# Nanobody recognition of a HalOD1 domain

The target was the HalOD1 output domain-containing protein from Haloplanus.

Target sequence: MTADDRTGDDPSPLARRRYEPGDGGELSTAIVRTIAAIEDVPTDGVSIPPLYDCVDVEALDRALFGTPGTSGGAERATFRCGTYRVAVAADGWIRIYGD

Starting nanobody, numbered sequentially: QVQLVESGGGLVQAGGSLRLSCAASGSIDSINWAGWYRQAPGKERELVAAITSRGRINYADSVKGRFTISRDNAKNTVYLQMNSLKPEDTAVYYCNFLINEPVVGIIIEPNYWGKGTPVTVSS

The predicted pose of the binder on its target:
């Protein structure tokens, strides 16, 4: 048994994508690409409002990746955007859930 | 800032029982996940029992049938009932909570550890 079972109660996501902090890509881009894949459209054709209207992406990045591994450090953050719920984990996994 | 306070450890004879408690101090929204770990001298810390917000429970094989994890959400407290204790259960026991913390527009899930409570099982 491992602590990795912490998310076992969640419904199945519509899509998942691995994001590596510091790999040259922005977190916001990774989120939008994941939603675009669900909707089978280019990233500029997604049905959601602009991501900056849904969440403070800089605050999200700091919460998850700014102080990893310490007590009180965030392991996951979740927010709503359009009809989706977006979960970003400190291990780099992005998961998109339906309403 | 949230602190986890463990209690209920101590010295017990083999075959005996102890009940560990872990309570979150401070204001929290809810406990998403809680686990009890133990670390014996010279060994790696191991997860012995865990419980989710929806009540799904997992045990390490070494404690299954002897240990019971439970939670009281009103008190933000998680318990470990340890029955039929063996000398091999001697360790420092640590609790670990994954908390839900609402912030404007975001639910953050911070991770907290207790300081540990020693358990000694004498033969």
């Amino acid at each position: 048994m491992t602590a990795d079972d912490r998310t076992g109660d969640d419904p199945s996501p519509l899509a998942r994508r691995r994001y590596e902090p510091g790999d040259g890509g922005e977190l916001s881009t990774a989120i939008v690409r994941t939603i675009a894949a669900i909707e089978d459209v280019p990233t500029d054709g997604v049905s959601i409002p602009p991501l900056y209207d849904c969440v403070d992406v800089e605050a999200l990045d700091r919460a998850l990746f700014g102080t990893p591994g310490t007590s009180g450090g965030a392991e996951r953050a979740t927010f709503r955007c359009g009809t989706y719920r977006v979960a970003v984990a400190a291990d780099g996994w992005i998961r998109i859930y339906g309403d | 800032q949230v602190q986890l306070v463990e209690s209920g450890g101590g010295l017990v004879q083999a075959g005996g029982s102890l009940r560990l408690s872990c309570a979150a101090s401070g204001s929290i929204d809810s406990i998403n996940w809680a686990g009890w770990y133990r670390q014996a001298p010279g060994k790696e810390r191991e997860l012995v029992a865990a419980i989710t917000s929806r009540g799904r429970i997992n045990y390490a094989d070494s404690v299954k049938g002897r240990f019971t994890i439970s939670r009281d959400n009103a008190k933000n407290t998680v318990y470990l009932q340890m029955n039929s204790l063996k000398p091999e259960d001697t360790a420092v026991y640590y609790c670990n909570f994954l908390i839900n913390e609402p912030v404007v527009g975001i639910i953050i899930e911070p991770n907290y550890w207790g300081k540990g409570t020693p358990v000694t099982v004498s033969s």

Structures were modelled, and whether a swap raised, lowered or preserved binding was decided by computation, not measurement.

## 1. Positions 33, 107 and 112

The first variant changed the binder's tryptophan 33 to serine, isoleucine 107 to tyrosine and tyrosine 112 to tryptophan. Trp33 had rested against target Arg6 and Tyr112 against target Gly72, while Ile107 shared a backbone hydrogen bond with target Thr78. The variant was predicted to fall behind the starting design, which remained the reference. It found no reliable pose, and no single swap could be blamed.

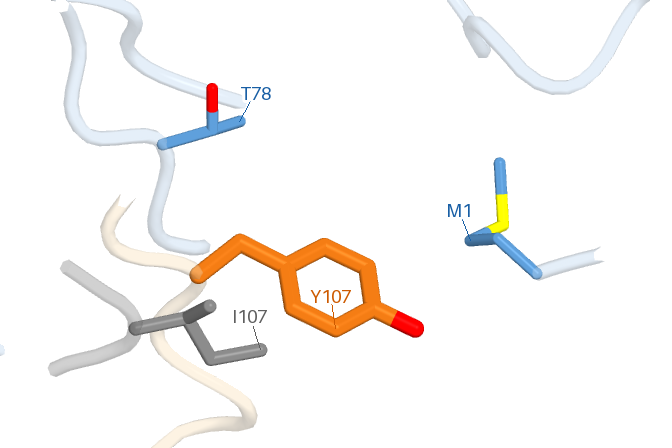
Isoleucine 107 to tyrosine beside target Met1 and Thr78, with the old side chain gray, the new one orange and the target blue. Here and below, any dashes link polar atoms that lie close in one sampled model; the text goes by what most predictions agree on, which may be fewer bonds.

## 2. Positions 111 and 112

Asparagine 111 went to threonine and tyrosine 112 to glutamate. Asn111 had touched target Glu75 and bonded backbone to backbone with Gly72 and Gly73; Tyr112 also met Gly72. By the model's reckoning, this was a weaker binder, with uncertain placement. A new negative charge near target Glu75 may have been unfavorable.

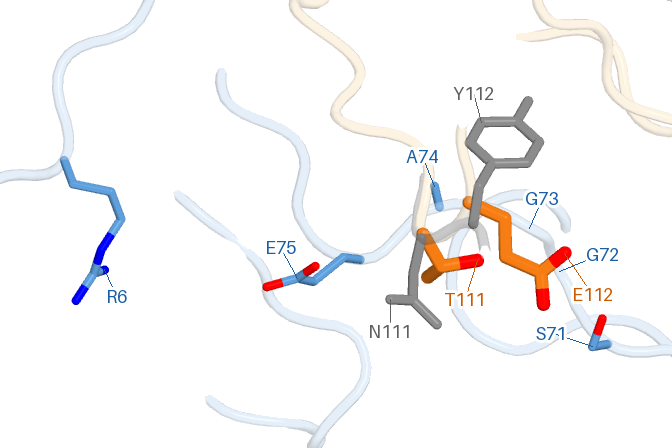
Asparagine 111 to threonine and tyrosine 112 to glutamate, near target Arg6 and Ser71 through Glu75.

## 3. Position 33

Tryptophan 33, the CDR1 residue against target Arg6, became aspartate. The modelled interaction was weakened, and no convincing complex emerged. Aspartate can pair with arginine, but apparently could not replace the broad aromatic face.

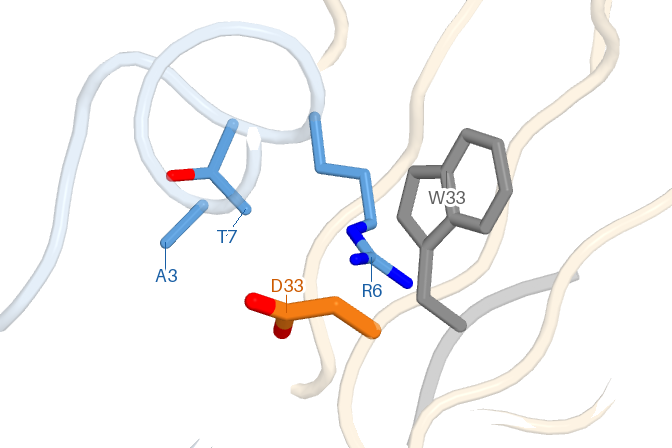
Tryptophan 33 to aspartate, near target Ala3, Arg6 and Thr7.

## 4. Positions 33, 54 and 112

This variant changed tryptophan 33 to tyrosine, arginine 54 to proline and tyrosine 112 to histidine. The originals had touched target Arg6, Asp9 and Gly72, respectively. It was predicted to bind less tightly and had no dependable pose. Smaller rings or a proline constraining CDR2 could each have contributed.

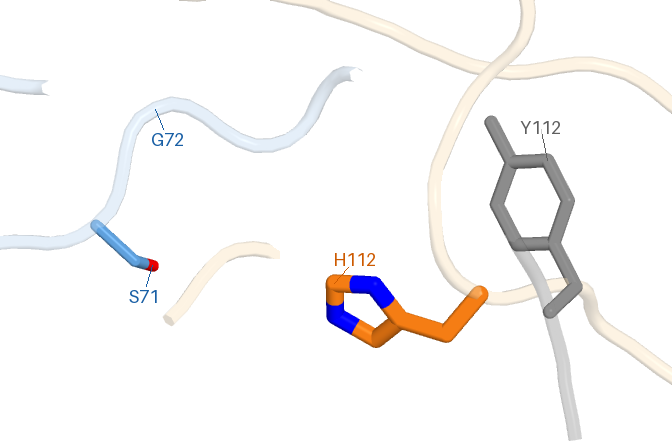
Tyrosine 112 to histidine, beside target Ser71 and Gly72.

## 5. Position 111

Asparagine 111, next to target Gly72, Gly73 and Glu75, was changed to methionine. The swap was about neutral for predicted binding and was not kept. Methionine retained both the backbone bonds and the Glu75 contact, suggesting that the amide side chain was dispensable.

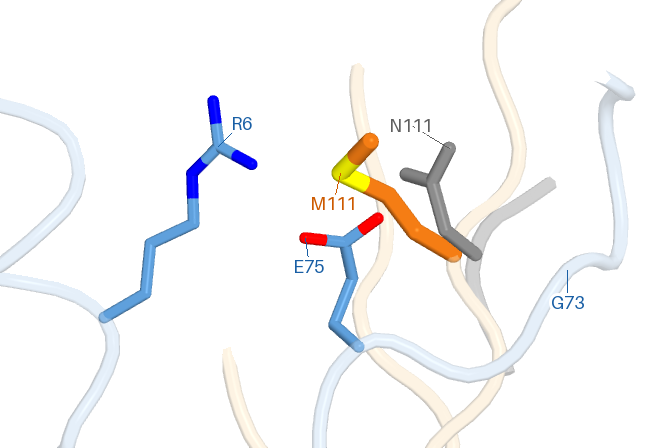
Asparagine 111 to methionine, near target Arg6, Gly73 and Glu75.

## 6. Positions 50, 54 and 107

Alanine 50 went to threonine, arginine 54 to asparagine and isoleucine 107 to leucine. Ala50 had grazed target Met1, Arg54 lay against Asp9, and Ile107 paired with the Thr78 backbone. The calculation placed this variant behind the reference, without a trustworthy pose. Leucine lacks the beta branch that favors extended strands, one possible cause.

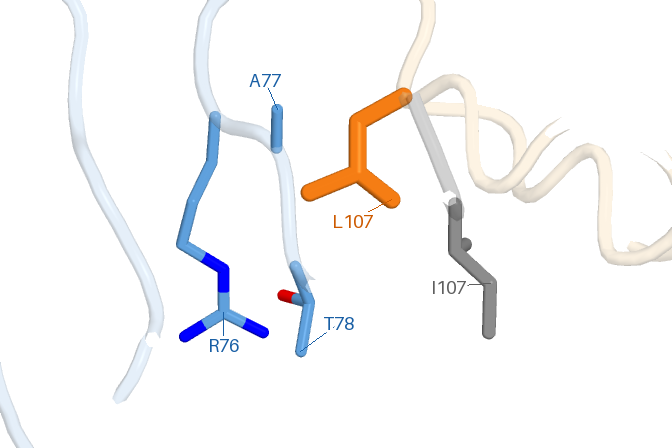
Isoleucine 107 to leucine, overlaid on the reference pose beside target Arg76, Ala77 and Thr78.

## 7. Positions 32, 105 and 106

The swaps were asparagine 32 to leucine, glycine 105 to asparagine and isoleucine 106 to methionine. Asn32 had brushed target Arg6 and Arg76, and Gly105 had skimmed Thr78 through Arg80. Ile106, in CDR3, sat against target Val55 and Ala77. By the model's reckoning, the variant was a stronger binder, and it became the reference.

Met106 reached target Val55, Ala59, Leu60 and Phe79, while Leu32 and Asn105 made only light contact. Elsewhere, binder Arg56 gained a salt bridge to target Asp5, although hydrogen bonds to Asp9 and Arg6 were lost. Flexible methionine plausibly fitted the hydrophobic patch better, but the three swaps shared the credit.

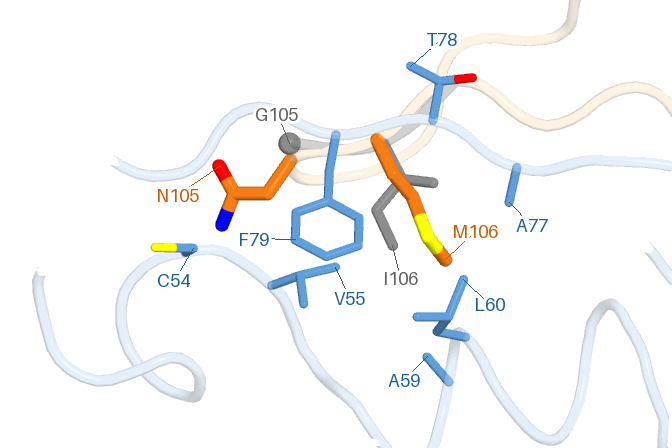
Isoleucine 106 to methionine and glycine 105 to asparagine, with target Cys54, Val55, Ala59, Leu60 and Phe79.

## 8. Positions 32 and 56

Leucine 32 became methionine and arginine 56 became lysine. Leu32 had grazed target Arg6; Arg56 touched Met1 and formed a salt bridge with Asp5. The modelled interaction was roughly preserved, and the reference stood. Met32 brushed target Arg6 and Thr7, while Lys56 made no lasting contact, so the bridge seemed dispensable.

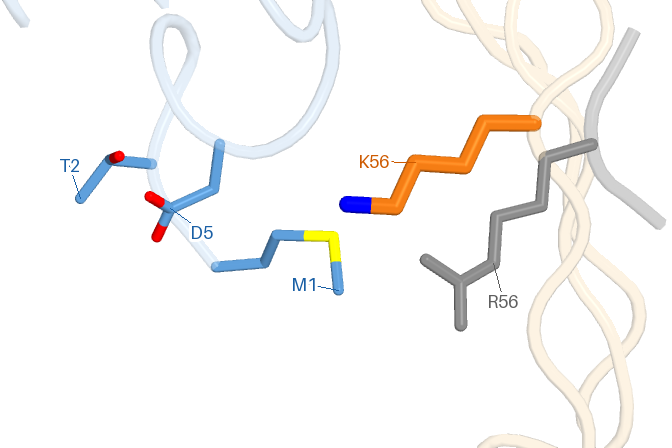
Arginine 56 to lysine, near target Met1, Thr2 and Asp5.

## 9. Positions 58 and 105

Asparagine 58 went to aspartate and asparagine 105 to tyrosine. Asn58 had lain against target Met1, and Asn105 lightly touched Cys54, Val55, Thr78 and Phe79. The variant was predicted to bind far less tightly, with no settled pose. Added charge near the target's acidic N-terminal segment, or added bulk at 105, might have been responsible.

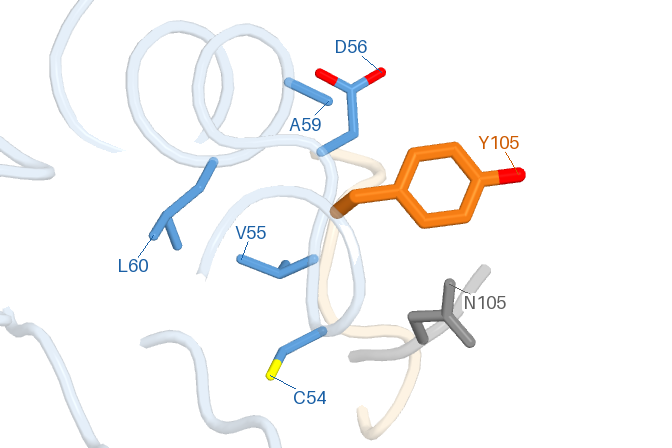
Asparagine 105 to tyrosine, overlaid on the reference pose near target Cys54, Val55 and Leu60.

## 10. Positions 105 and 109

Asparagine 105, near target Val55, became serine, and glutamate 109 became tyrosine. Glu109 had formed backbone bonds with target Glu75 and Arg76, plus a salt bridge to Arg76. The pair was a large loss for predicted binding and gave no credible pose. Tyrosine could not supply that salt bridge, a possible cause.

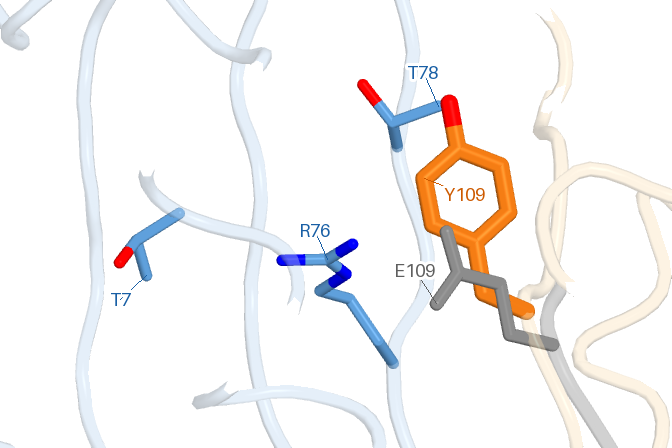
Glutamate 109 to tyrosine, near target Thr7, Arg76 and Thr78.

## 11. Positions 54, 105 and 106

This variant changed arginine 54 to glycine, asparagine 105 to serine and methionine 106 to phenylalanine. Arg54 had paired with target Asp9, Asn105 bordered the Val55 patch, and Met106 lay within it. The variant came out far behind in the calculation and could not be placed reliably. A rigid ring may have fitted the patch poorly, though it was never tested alone.

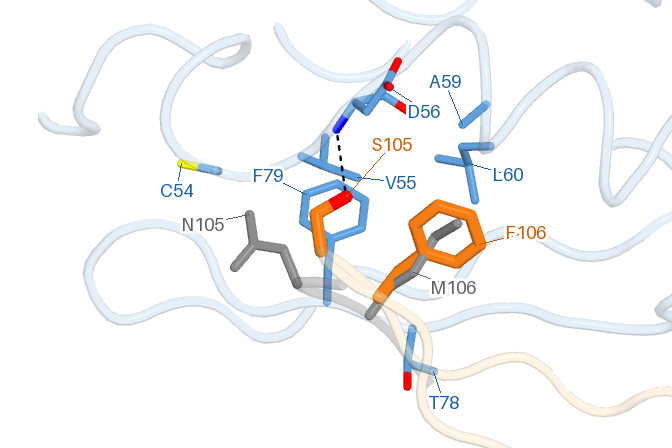
Methionine 106 to phenylalanine and asparagine 105 to serine, near target Val55, Ala59, Leu60 and Phe79.

## 12. Positions 105 and 109

Asparagine 105, beside target Val55, went to phenylalanine, and glutamate 109, partner of target Arg76, went to aspartate. By the model's reckoning, this was a much weaker binder, of doubtful orientation. Aspartate kept the charge but perhaps lacked the reach; the swap at 105 could equally have been responsible.

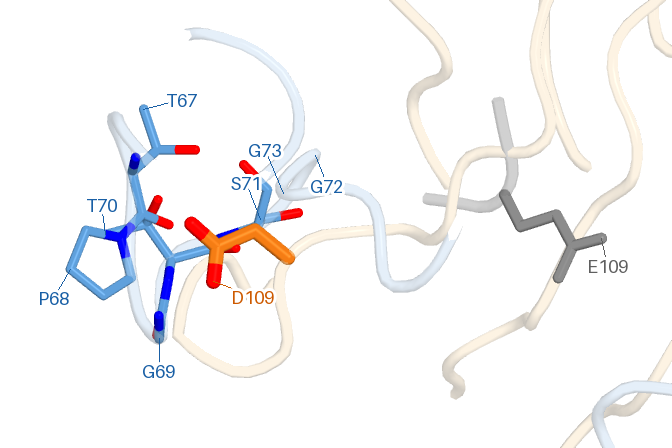
Glutamate 109 to aspartate, overlaid on the reference pose, with target Thr67 through Gly73.

## 13. Position 108

Isoleucine 108, resting on target Ala77, became leucine. The modelled interaction was strengthened, making this the new reference. Leu108 touched target Ala63 and Ala74 as well as Ala77. Binder Glu109 gained a salt bridge to target Arg6, while binder Met106 left target Phe79. Branching farther from the backbone probably let leucine span the small alanines of helix, loop and strand.

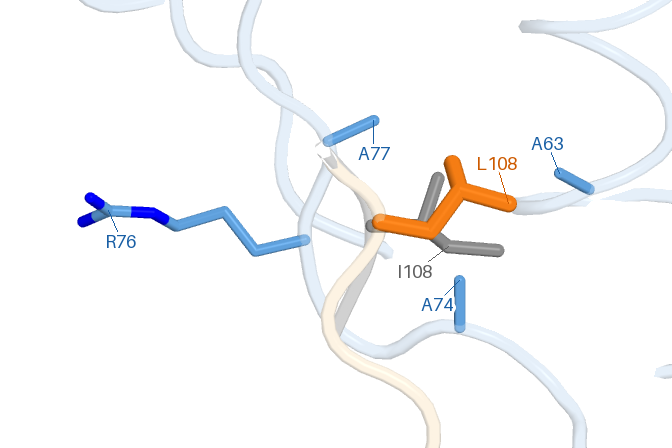
Isoleucine 108 to leucine, with target Ala63, Ala74, Arg76 and Ala77.

## 14. Positions 98 and 105

Leucine 98 went to phenylalanine and asparagine 105 back to glycine. Leu98 had contacted target Arg6 and Glu75, while Asn105 brushed Cys54, Val55 and Phe79. The variant was predicted to bind far less tightly. Both replacements kept the same partners, so the contacts did not explain the drop.

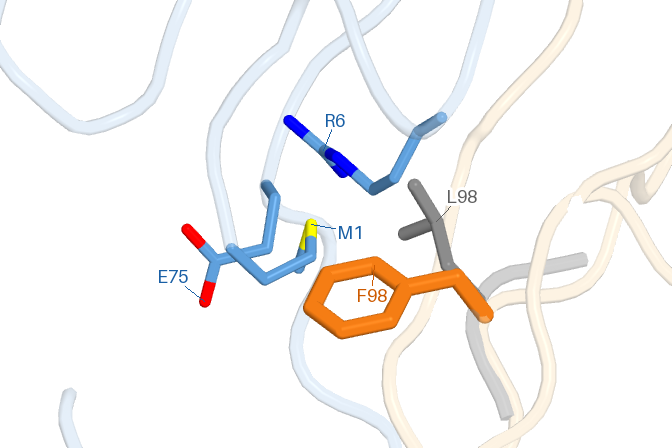
Leucine 98 to phenylalanine, near target Met1, Arg6 and Glu75.

## 15. Positions 50 and 105

Alanine 50, without a persistent target contact, became valine, and asparagine 105, beside target Cys54 and Val55, became isoleucine. This was a large loss for predicted binding, leaving the pose unresolved. Since neither original touched much, an effect on loop shape was conceivable.

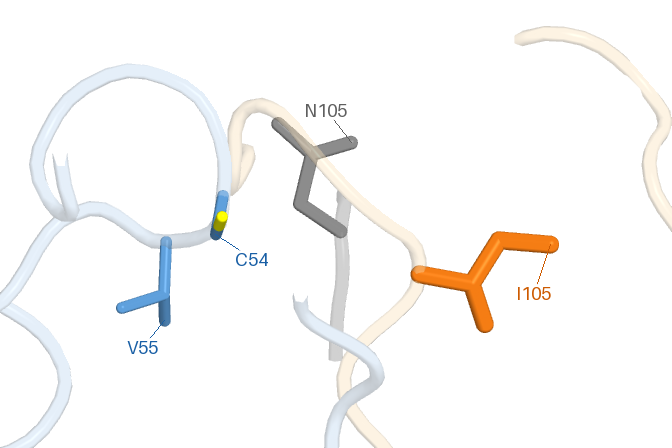
Asparagine 105 to isoleucine, beside target Cys54 and Val55.

## 16. Positions 107, 108 and 112

The swaps were isoleucine 107 to valine, leucine 108 to isoleucine and tyrosine 112 to phenylalanine. The originals had met the target's Thr78 backbone, its three alanines and Gly72, respectively. The variant was computed to fall far behind, with no firm pose. Undoing the favorable leucine swap probably contributed.

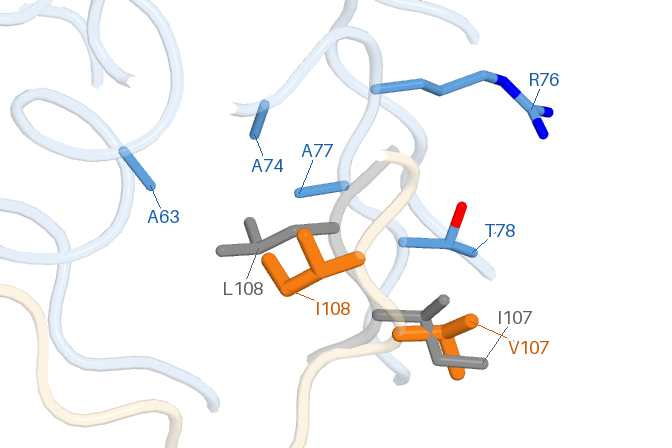
Leucine 108 to isoleucine and isoleucine 107 to valine, near target Ala63, Ala74, Ala77 and Thr78.

## 17. Positions 110 and 111

Proline 110 went to isoleucine and asparagine 111 to arginine. Pro110 had rested on target Gly72; Asn111 hydrogen-bonded to Glu75 and the backbone of Gly72 and Gly73. By the model's reckoning, this was a stronger binder, and it became the reference.

Ile110 lay against target Gly73 and Ala74, and Arg111 formed a salt bridge with Glu75. These gains apparently outweighed the lost backbone bonds, including binder Trp113's to target Ser71, and Arg111's proximity to the like-charged target Arg6. Neither swap was tested separately.

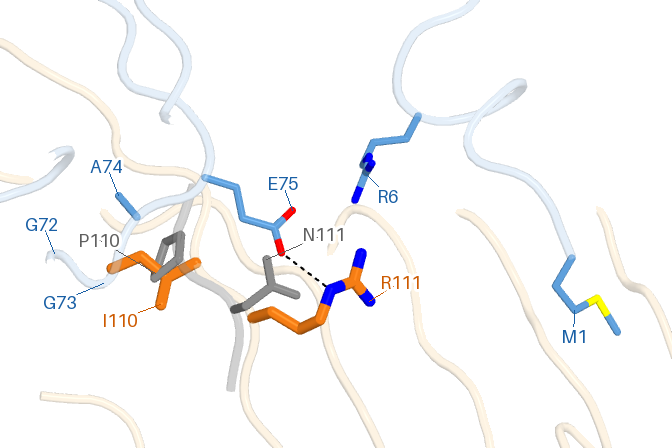
Asparagine 111 to arginine and proline 110 to isoleucine, near target Arg6 and Gly72 through Glu75.

## 18. Position 54

Arginine 54, salt-bridged to target Asp9, became asparagine. The modelled interaction was roughly preserved, and the reference stayed. Asn54 merely grazed target Gly8, suggesting that the bridge contributed little.

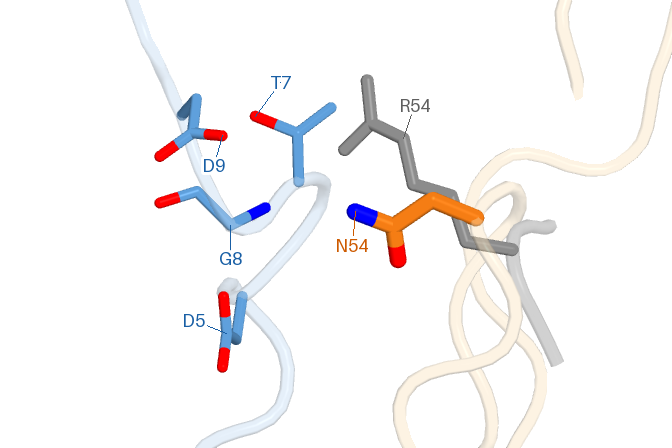
Arginine 54 to asparagine, near target Asp5, Thr7, Gly8 and Asp9.

## 19. Positions 104, 106 and 110

Valine 104 became glycine, methionine 106 became isoleucine and isoleucine 110 became glutamate. Val104 had no stable contact; Met106 touched target Val55, Ala59 and Leu60, and Ile110 touched Gly73 and Ala74. The variant was predicted to bind less tightly. Ile106 traded target Ala59 for Ala77, Glu110 kept only Ala74, and Gly104 stayed clear. Poorer hydrophobic packing may have outweighed a new hydrogen bond from binder Asn105 to the target's Cys54 backbone.

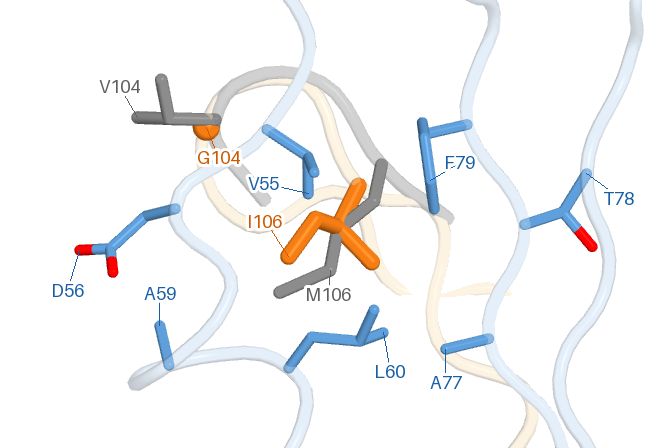
Methionine 106 to isoleucine and valine 104 to glycine, with target Val55, Ala59, Leu60 and Ala77.

## What the predictions favored

Variant 17 was the best overall, carrying Leu32, Asn105, Met106, Leu108, Ile110 and Arg111. It was predicted to bind far better than the start, with a moderately confident interface.

Final sequence: QVQLVESGGGLVQAGGSLRLSCAASGSIDSILWAGWYRQAPGKERELVAAITSRGRINYADSVKGRFTISRDNAKNTVYLQMNSLKPEDTAVYYCNFLINEPVVNMILEIRYWGKGTPVTVSS

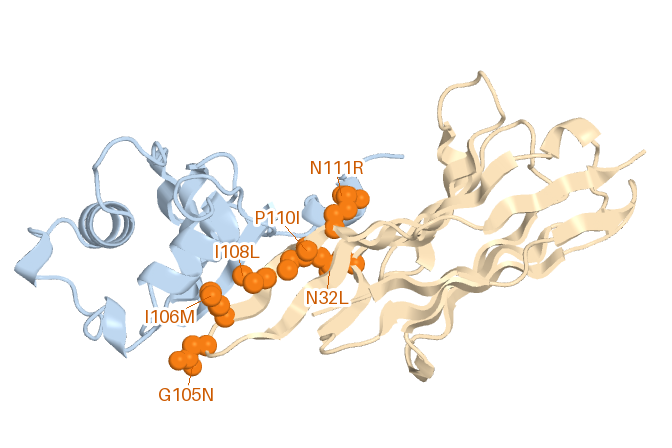
The final complex, with the target pale blue, the binder pale orange and changed side chains as orange spheres.

The predictions favored a CDR3 paired with the target's Glu75–Thr78 strand through the backbones of binder residues 107 and 109. Around this pairing, they favored aliphatic side chains: methionine at 106 for target Val55, Ala59 and Leu60, isoleucine at 110 for Gly73 and Ala74, and leucine at 108 for Ala63, Ala74 and Ala77. Only the leucine's benefit was isolated. Binder Glu109 and Arg111 complemented target Arg76 and Glu75, whereas the CDR2 salt bridges from 54 and 56 each seemed expendable.

The predictions argued against aspartate in place of binder Trp33. They also discouraged replacing Leu98, Asn105, Ile107, Glu109 or Tyr112, although those swaps always came with others, leaving their individual costs uncertain.